# Editing an antibody Fv against IbaG

The target is the bacterial acid stress protein IbaG.

Target sequence: MAMESGEIVRLIQESIPDADVRIDDLKGDGDHYAAHVLSASFRGKSRIQQHQMVYKALKGRMGDQLHALALKTDVPAEN

Starting Fv, with heavy (H:) and light (L:) chains each numbered sequentially: VH: EVTLKESGPALVKPTQTLTLTCTFSGFSLSTGPIEVGWIRQPPGKALEWLANIDDDDGKDYNPSLKNRLTISKDTSKNQVVLTMTNMDPVDTATYYCARESVYLSIVWGQGTMVTVSS VL: DIQMTQSPSSLSASVGDRVTITCLASEDIDDFIAWYQQKPGKAPKLLIYAADNLDSGVPSRFSGSGSGTDYTLTISSLQPEDFATYYCQQKYSSVFTFGGGTKVEIK

Here is the predicted structure of the unmutated complex.
């Protein structure tokens, strides 16, 4: 089962509207991705909370439609 | 299978320091964003969150108790340790540890009863 | 701190009844809420995470709903094994506060 990168980006941005998402299909198989998510909404959140925000946006599809997401989260510079 | 088990003294005298150890298996703090926390429950009363520690050594404490609590981890031993100073009879409770994942799922230990009494 | 006001504190209901338990958060928690069931002498058991997702193995008569500050746990048809105390917990802030609990008694 594969999941399109555009769907991943769309789901993240639906839940975290200000998110800047960079995504790479690591094996070209639609199943192993690396994502870098940048959002001001992560400000004041721990790293696990930032990751939880992203995984919550995927609405439980990890493990069913998507087996691996190497995730990095960051807060944009102020100003 | 994820499991957690609390260990420590069943009886503590007032003013003493309580040390509780959570030993876990089925996951490791070295492998990704994972959080282990402590919750207590006095007999017949509500659950009260105490402290959390994550894989990145981020720590959060219940502000009403923060001056009495210290949380630490030993990733190589799969252990998280809670220390609570100046114990009082009102601190008599069952103490639980729990692991939270990035998916917001949580697994609880069985709990350990700590009685604070002269 | 985000306060979680859980109501009612207790209720009595008959087998087959629809039971509704409410948690009000003092500020928007963006669906970062869990619901737990606890039976006497046992550890809490996760029922629902992220407001409306059933944990694995939880019967479908349990459901979660709500958004923002207002969240609800519903048991559509109460069973004898549902006698327990239920707790909500917000996981939005760095202070992970619980509701005060709801004791459900079967008549």
């Amino acid at each position: 089962m594969a999941m399109e990168s555009g769907e991943i980006v769309r789901l993240i941005q639906e839940s975290i509207p200000d998110a800047d998402v960079r995504i790479d299909d690591l094996k070209g198989d639609g199943d192993h991705y690396a994502a870098h998510v940048l959002s001001a909404s992560f400000r004041g959140k721990s790293r696990i909370q930032q990751h939880q925000m992203v995984y919550k946006a995927l609405k439980g599809r990890m493990g069913d439609q998507l087996h691996a997401l190497a995730l990095k989260t960051d807060v944009p510079a102020e100003n | 299978e994820v499991t957690l088990k609390e260990s420590g003294p069943a009886l503590v005298k007032p003013t003493q320091t309580l040390t509780l150890t959570c030993t876990f298996s089925g996951f490791s703090l070295s492998t990704g964003p994972i959080e282990v926390g402590w919750i207590r429950q006095p007999p017949g009363k509500a659950l009260e969150w105490l402290a959390n520690i994550d894989d990145d050594d981020g720590k959060d404490y219940n502000p009403s108790l923060k001056n009495r609590l210290t949380i630490s981890k030993d990733t190589s031993k799969n252990q998280v340790v809670l220390t609570m100073t100046n114990m009082d009879p009102v601190d008599t409770a069952t103490y639980y540890c729990a692991r939270e994942s990035v998916y917001l799922s949580i697994v609880w230990g069985q709990g350990t009863m700590v009685t604070v009494s002269s | 701190d985000i306060q979680m006001t859980q109501s009612p504190s207790s209720l009595s209901a008959s087998v087959g009844d629809r039971v509704t338990i409410t948690c009000l958060a003092s500020e928007d928690i963006d669906d970062f809420i869990a619901w737990y069931q606890q039976k006497p002498g046992k550890a809490p058991k996760l029922l629902i995470y992220a407001a409306d997702n059933l944990d694995s193995g939880v019967p479908s008569r349990f459901s979660g709903s709500g958004s923002g500050t207002d969240y609800t746990l519903t048991i559509s048809s109460l069973q004898p094994e549902d006698f327990a105390t239920y707790y909500c917990q917000q996981k939005y802030s760095s202070v992970f506060t619980f509701g005060g609990g709801t004791k459900v008694e079967i008549k």

All structures and binding changes described here were computed by a predictive model, not measured.

Variant 1. The starting design, the first parent, received H:I34V and H:V102L. H:I34 had only grazed target I48, while H:V102 rested against target Y55. Predicted binding was reduced, and the parent was kept. The variant could not be placed reliably on the target, so contacts offered no explanation.

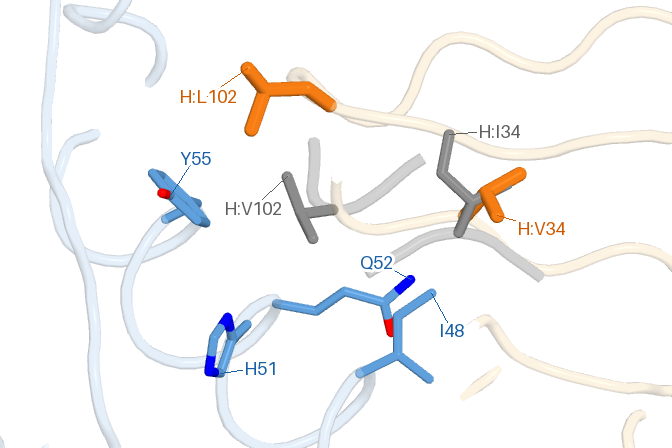
H:V102L and H:I34V overlaid on the parent's pose near target I48, H51, Q52 and Y55, with old side chains gray, new ones orange and target residues blue. These views use one predicted model apiece and draw its polar contacts as dashes; the text counts only contacts that most of the models share.

Variant 2. H:V102L was next paired with L:S94I, replacing the valine against target Y55 and a serine that brushed target Q49. The pair was predicted to weaken binding and was dropped. H:L102 kept the Y55 contact and made a backbone hydrogen bond with target Q52, while L:I94 bonded backbone to backbone with target G44. Despite further gains elsewhere, L:Y92 and L:S93 lost backbone bonds to target K45 and Q49. These mixed changes pointed to no clear cause.

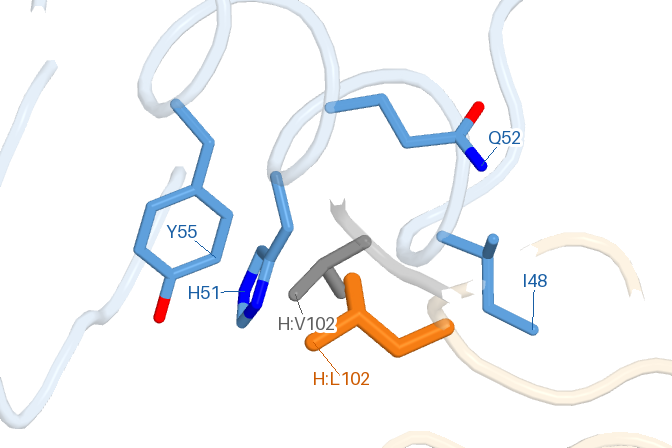
H:V102L beside target I48, H51, Q52 and Y55.

Variant 3. L:F32A and L:Y92R replaced two aromatic residues. L:F32, in CDR-L1, had lain against target Q52, M53 and K56; L:Y92, in CDR-L3, had leaned on target K45 and made backbone hydrogen bonds with K45 and Q49. Predicted binding fell sharply, and the parent stayed. No dependable pose emerged. Alanine probably removed a broad packing surface, and arginine may have been repelled by K45.

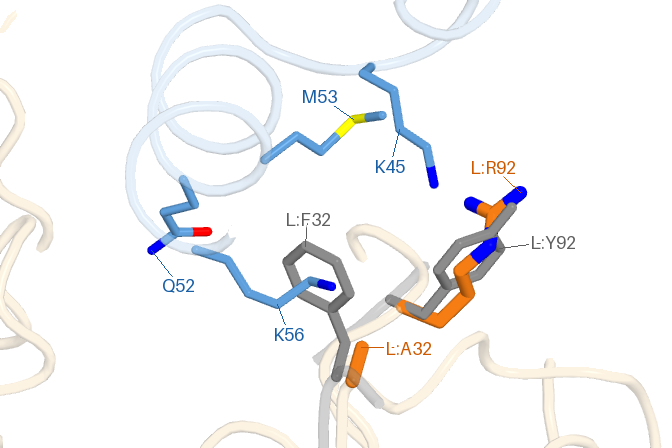
L:Y92R and L:F32A overlaid on the parent's pose, with target K45, Q52, M53 and K56.

Variant 4. H:D56I replaced a CDR-H2 aspartate salt-bridged to target R47, and L:S93M replaced a serine with a backbone hydrogen bond to target Q49. Together they were predicted to weaken binding, so neither was kept. The pose was uncertain, leaving the role of each edit unresolved.

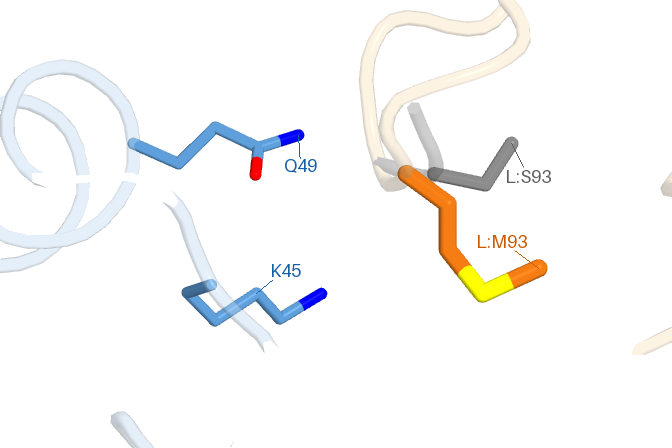
L:S93M overlaid on the parent's pose, near target K45 and Q49.

Variant 5. H:E35D shortened a CDR-H1 side chain lying against target I48, while H:L104I reshaped a CDR-H3 side chain touching target Q52. Predicted binding was reduced, and both edits were discarded. There was no reliable structure to inspect, but even conservative substitutions alter reach and branching, which may have spoiled the fit.

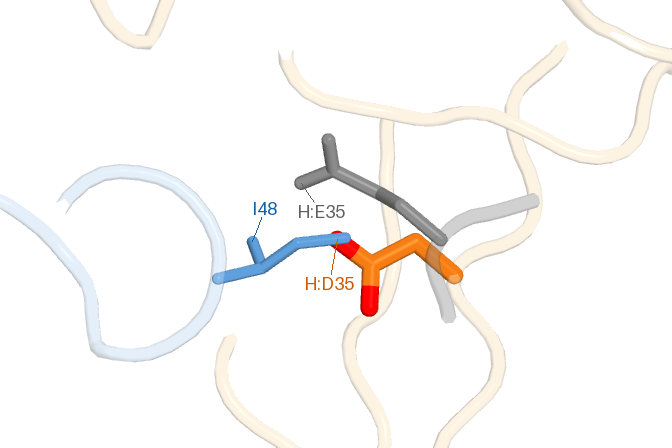
H:E35D overlaid on the parent's pose, beside target I48.

Variant 6. H:E35V came with H:Y103N. The glutamate had contacted target I48, and the CDR-H3 tyrosine had covered target Y55 and M62. This pair was predicted to weaken binding greatly, leaving the parent in place. Its pose could not be settled; two smaller side chains may have covered this hydrophobic surface less well.

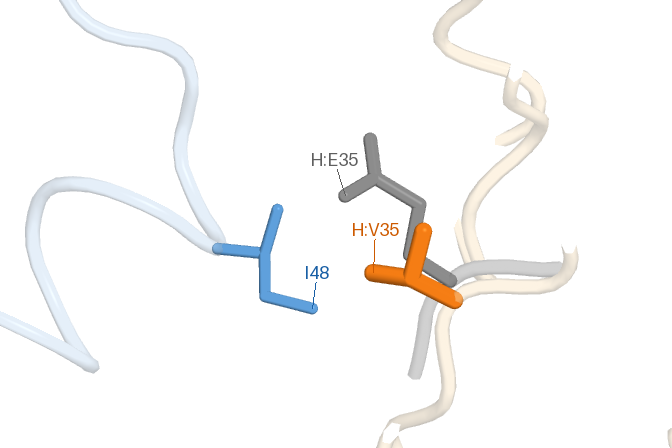
H:E35V overlaid on the parent's pose, beside target I48.

Variant 7. H:L104G removed the side chain resting on target Q52, and L:S94I replaced the serine grazing target Q49. Predicted binding improved, and this variant became the parent. Both new residues made only marginal contact. Elsewhere, H:D54 gained a salt bridge with target R47 and L:D31 settled against target K56, although L:D30, L:Y92 and L:S93 each lost a backbone hydrogen bond. Glycine's flexibility may have let the interface adjust, but its effect was not isolated.

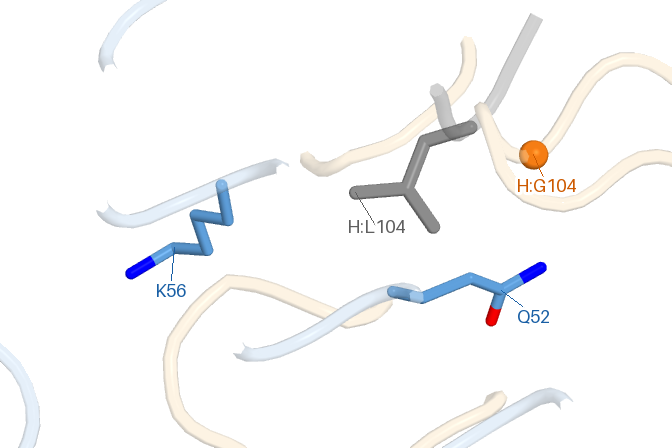
H:L104G with target Q52 and K56.

Variant 8. The new parent received H:I34V and L:K91Q. H:I34 had lightly touched target I48, and L:K91 had made a backbone hydrogen bond with target Q49. A large reduction in predicted binding followed, and the edits were dropped. No trustworthy pose was available. A side-chain change need not break a backbone bond, so an indirect effect on loop shape was one possibility.

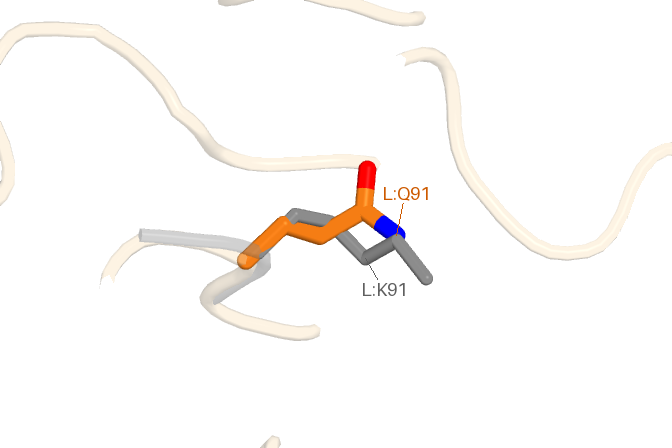
L:K91Q overlaid on the parent's pose, with no target residue near enough to draw.

Variant 9. H:D56K reversed a charge that by now only skimmed target R47. H:V102Q put an amide where valine had nestled among target I48, H51 and Y55. The combination was predicted to strengthen binding and became the parent. H:Q102 lay against H51 and Y55, hydrogen-bonded to H51, and formed a backbone-to-backbone bond with target Q52. H:K56 rested on R47 despite their like charges. Glutamine plausibly helped by offering the histidine a polar partner, which neither valine nor leucine can, though the lysine may also have contributed.

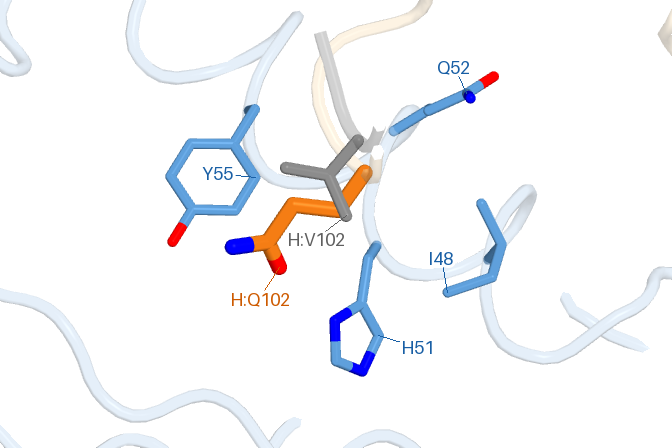
H:V102Q among target I48, H51, Q52 and Y55.

Variant 10. H:E35M replaced a glutamate that now hydrogen-bonded to target S46 as well as touching I48, and H:Y103T replaced the tyrosine on target Y55. Predicted binding was essentially unchanged, so the parent was retained. H:M35 still contacted I48, and H:T103 still contacted Y55. New hydrogen bonds from H:Q102 to Y55 and from L:S93 to target Q49, along with L:I94 meeting S46, may have offset the lost glutamate bond.

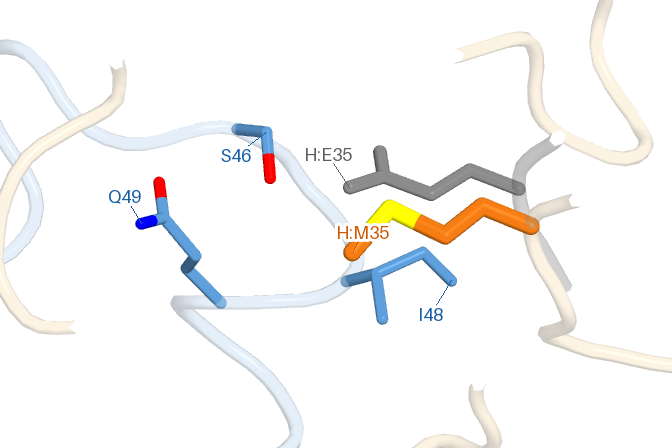
H:E35M near target S46, I48 and Q49.

Variant 11. H:E35I changed the same glutamate at target S46 and I48, while L:D31F replaced an aspartate lying against target K56. Predicted binding was greatly reduced, and neither edit went forward. The Fv adopted a different pose, with H:I35 against target R47 and I48 and L:F31 against K56. A branched residue may fit H:35 less well than flexible glutamate or methionine, and losing an acid beside K56 could have added to the cost.

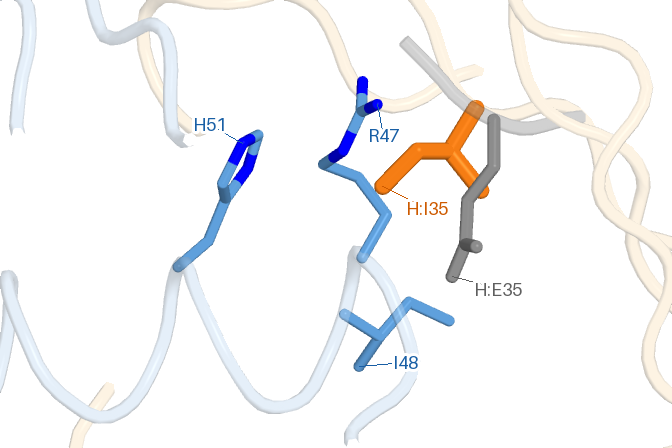
H:E35I with target R47, I48 and H51, the parent overlaid on the variant's pose.

Variant 12. H:E100V removed a CDR-H3 glutamate hydrogen-bonded to target Q52, and L:N53T changed a CDR-L2 residue with no consistent target contact. These edits were predicted to strengthen binding, making this variant the parent. H:V100 only brushed target I48 and Q52, and L:T53 just reached target K59. Such faint contacts did not explain the gain, although removing a charge can lower the cost of excluding water from an interface.

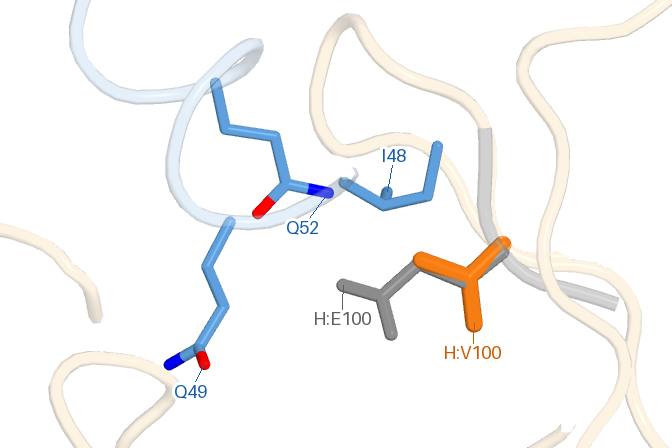
H:E100V near target I48, Q49 and Q52.

Variant 13. H:Q102V restored valine in place of the glutamine engaging target H51, Q52 and Y55, and L:S93N replaced a serine that now scarcely reached target Q49. Predicted binding dropped steeply, and the parent stood. H:V102 touched target I48, H51 and Y55 but made neither of glutamine's hydrogen bonds. L:N93 gained a backbone bond to Q49 while L:Y92 lost its own. Taken with variant 9, this suggested that glutamine's bonds mattered, though both comparisons included a second edit.

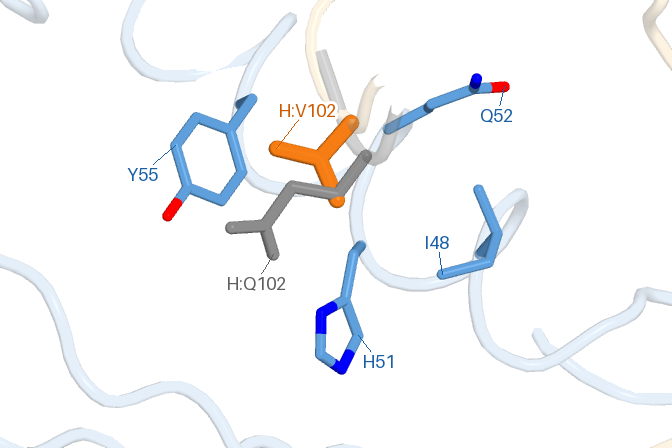
H:Q102V among target I48, H51, Q52 and Y55.

Variant 14. H:E35F and H:D55F exchanged two acids for aromatic rings. H:E35 had engaged target S46 and I48, and H:D55 had formed a salt bridge with target R47. The pair was predicted to weaken binding severely and was set aside. The model found no convincing placement, but phenylalanine can supply neither polar interaction, and its bulk may have crowded the site.

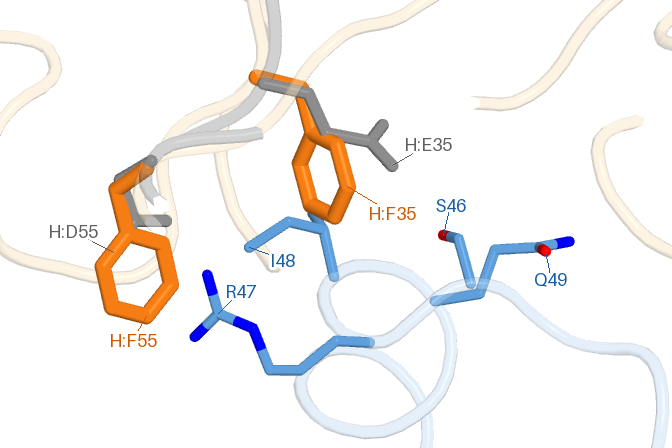
H:E35F and H:D55F overlaid on the parent's pose, with target S46, R47, I48 and Q49.

Variant 15. H:Y103N and L:Y92K replaced two tyrosines, the first resting on target Y55 and the second, in this parent, making backbone hydrogen bonds with target K45 and Q49. Predicted binding was much reduced, and the parent was kept. H:N103 still touched Y55, while L:K92 brought its positive charge against K45. H:Q102 gained a hydrogen bond to Y55 but lost its packing against target H51 and its backbone bond with target Q52. Charge repulsion and a disturbed CDR-H3 were both plausible causes.

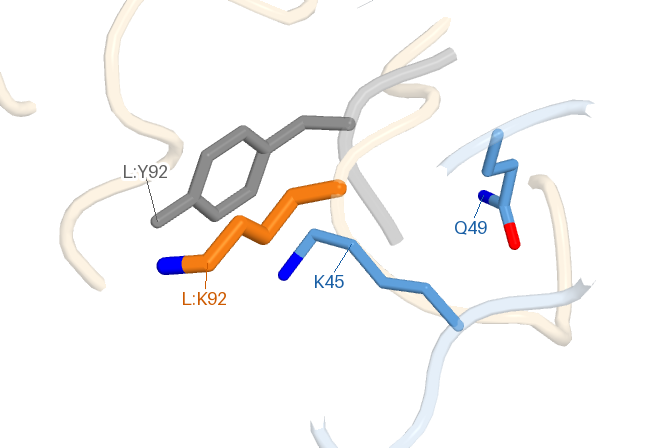
L:Y92K beside target K45 and Q49.

The best design overall was variant 12, carrying H:D56K, H:E100V, H:V102Q, H:L104G, L:N53T and L:S94I. Its predicted binding was greatly improved over the start, with moderate confidence in the modelled interface.

Final sequence: VH: EVTLKESGPALVKPTQTLTLTCTFSGFSLSTGPIEVGWIRQPPGKALEWLANIDDKDGKDYNPSLKNRLTISKDTSKNQVVLTMTNMDPVDTATYYCARVSQYGSIVWGQGTMVTVSS VL: DIQMTQSPSSLSASVGDRVTITCLASEDIDDFIAWYQQKPGKAPKLLIYAADTLDSGVPSRFSGSGSGTDYTLTISSLQPEDFATYYCQQKYSIVFTFGGGTKVEIK

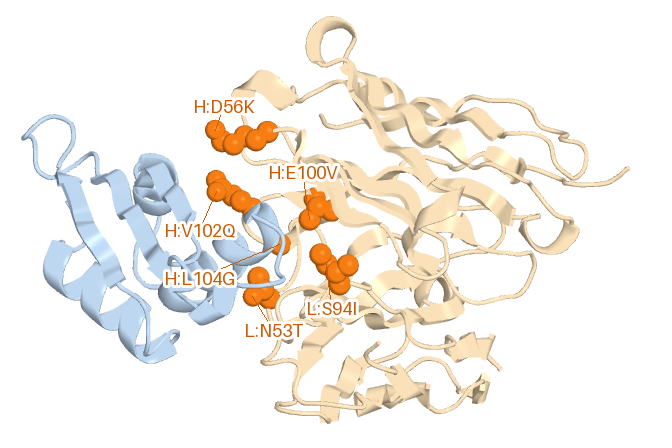
The whole final complex, with the target pale blue, the binder pale orange and side chains that differ from the start as orange spheres.

Against IbaG, the predictions favor a binder that covers the helical stretch from target R47 to K56 with both packing and polar contacts. At H:102 they favor glutamine, which can lie against target Y55 while hydrogen-bonding to target H51. The acids H:D54 and H:D55 pair with target R47, while L:D31 and L:D52 meet target K56 and K59. The ring of L:F32 spans target Q52, M53 and K56, and L:F96 rests on target Q49. Backbone hydrogen bonds link H:S101 to Q52, and both L:K91 and L:Y92 to Q49.

The predictions also favor a long, flexible residue at H:35, either glutamate or methionine, and tolerate tyrosine or threonine at H:103. Glycine at H:104 and valine at H:100 accompanied gains despite making little contact. The choices to avoid are a positive charge at L:92 beside target K45, short, branched or aromatic residues at H:35, asparagine at H:103, and loss of the L:F32 ring or the H:D55 acid. Because every variant carried two edits, each of these single-position preferences remains an inference.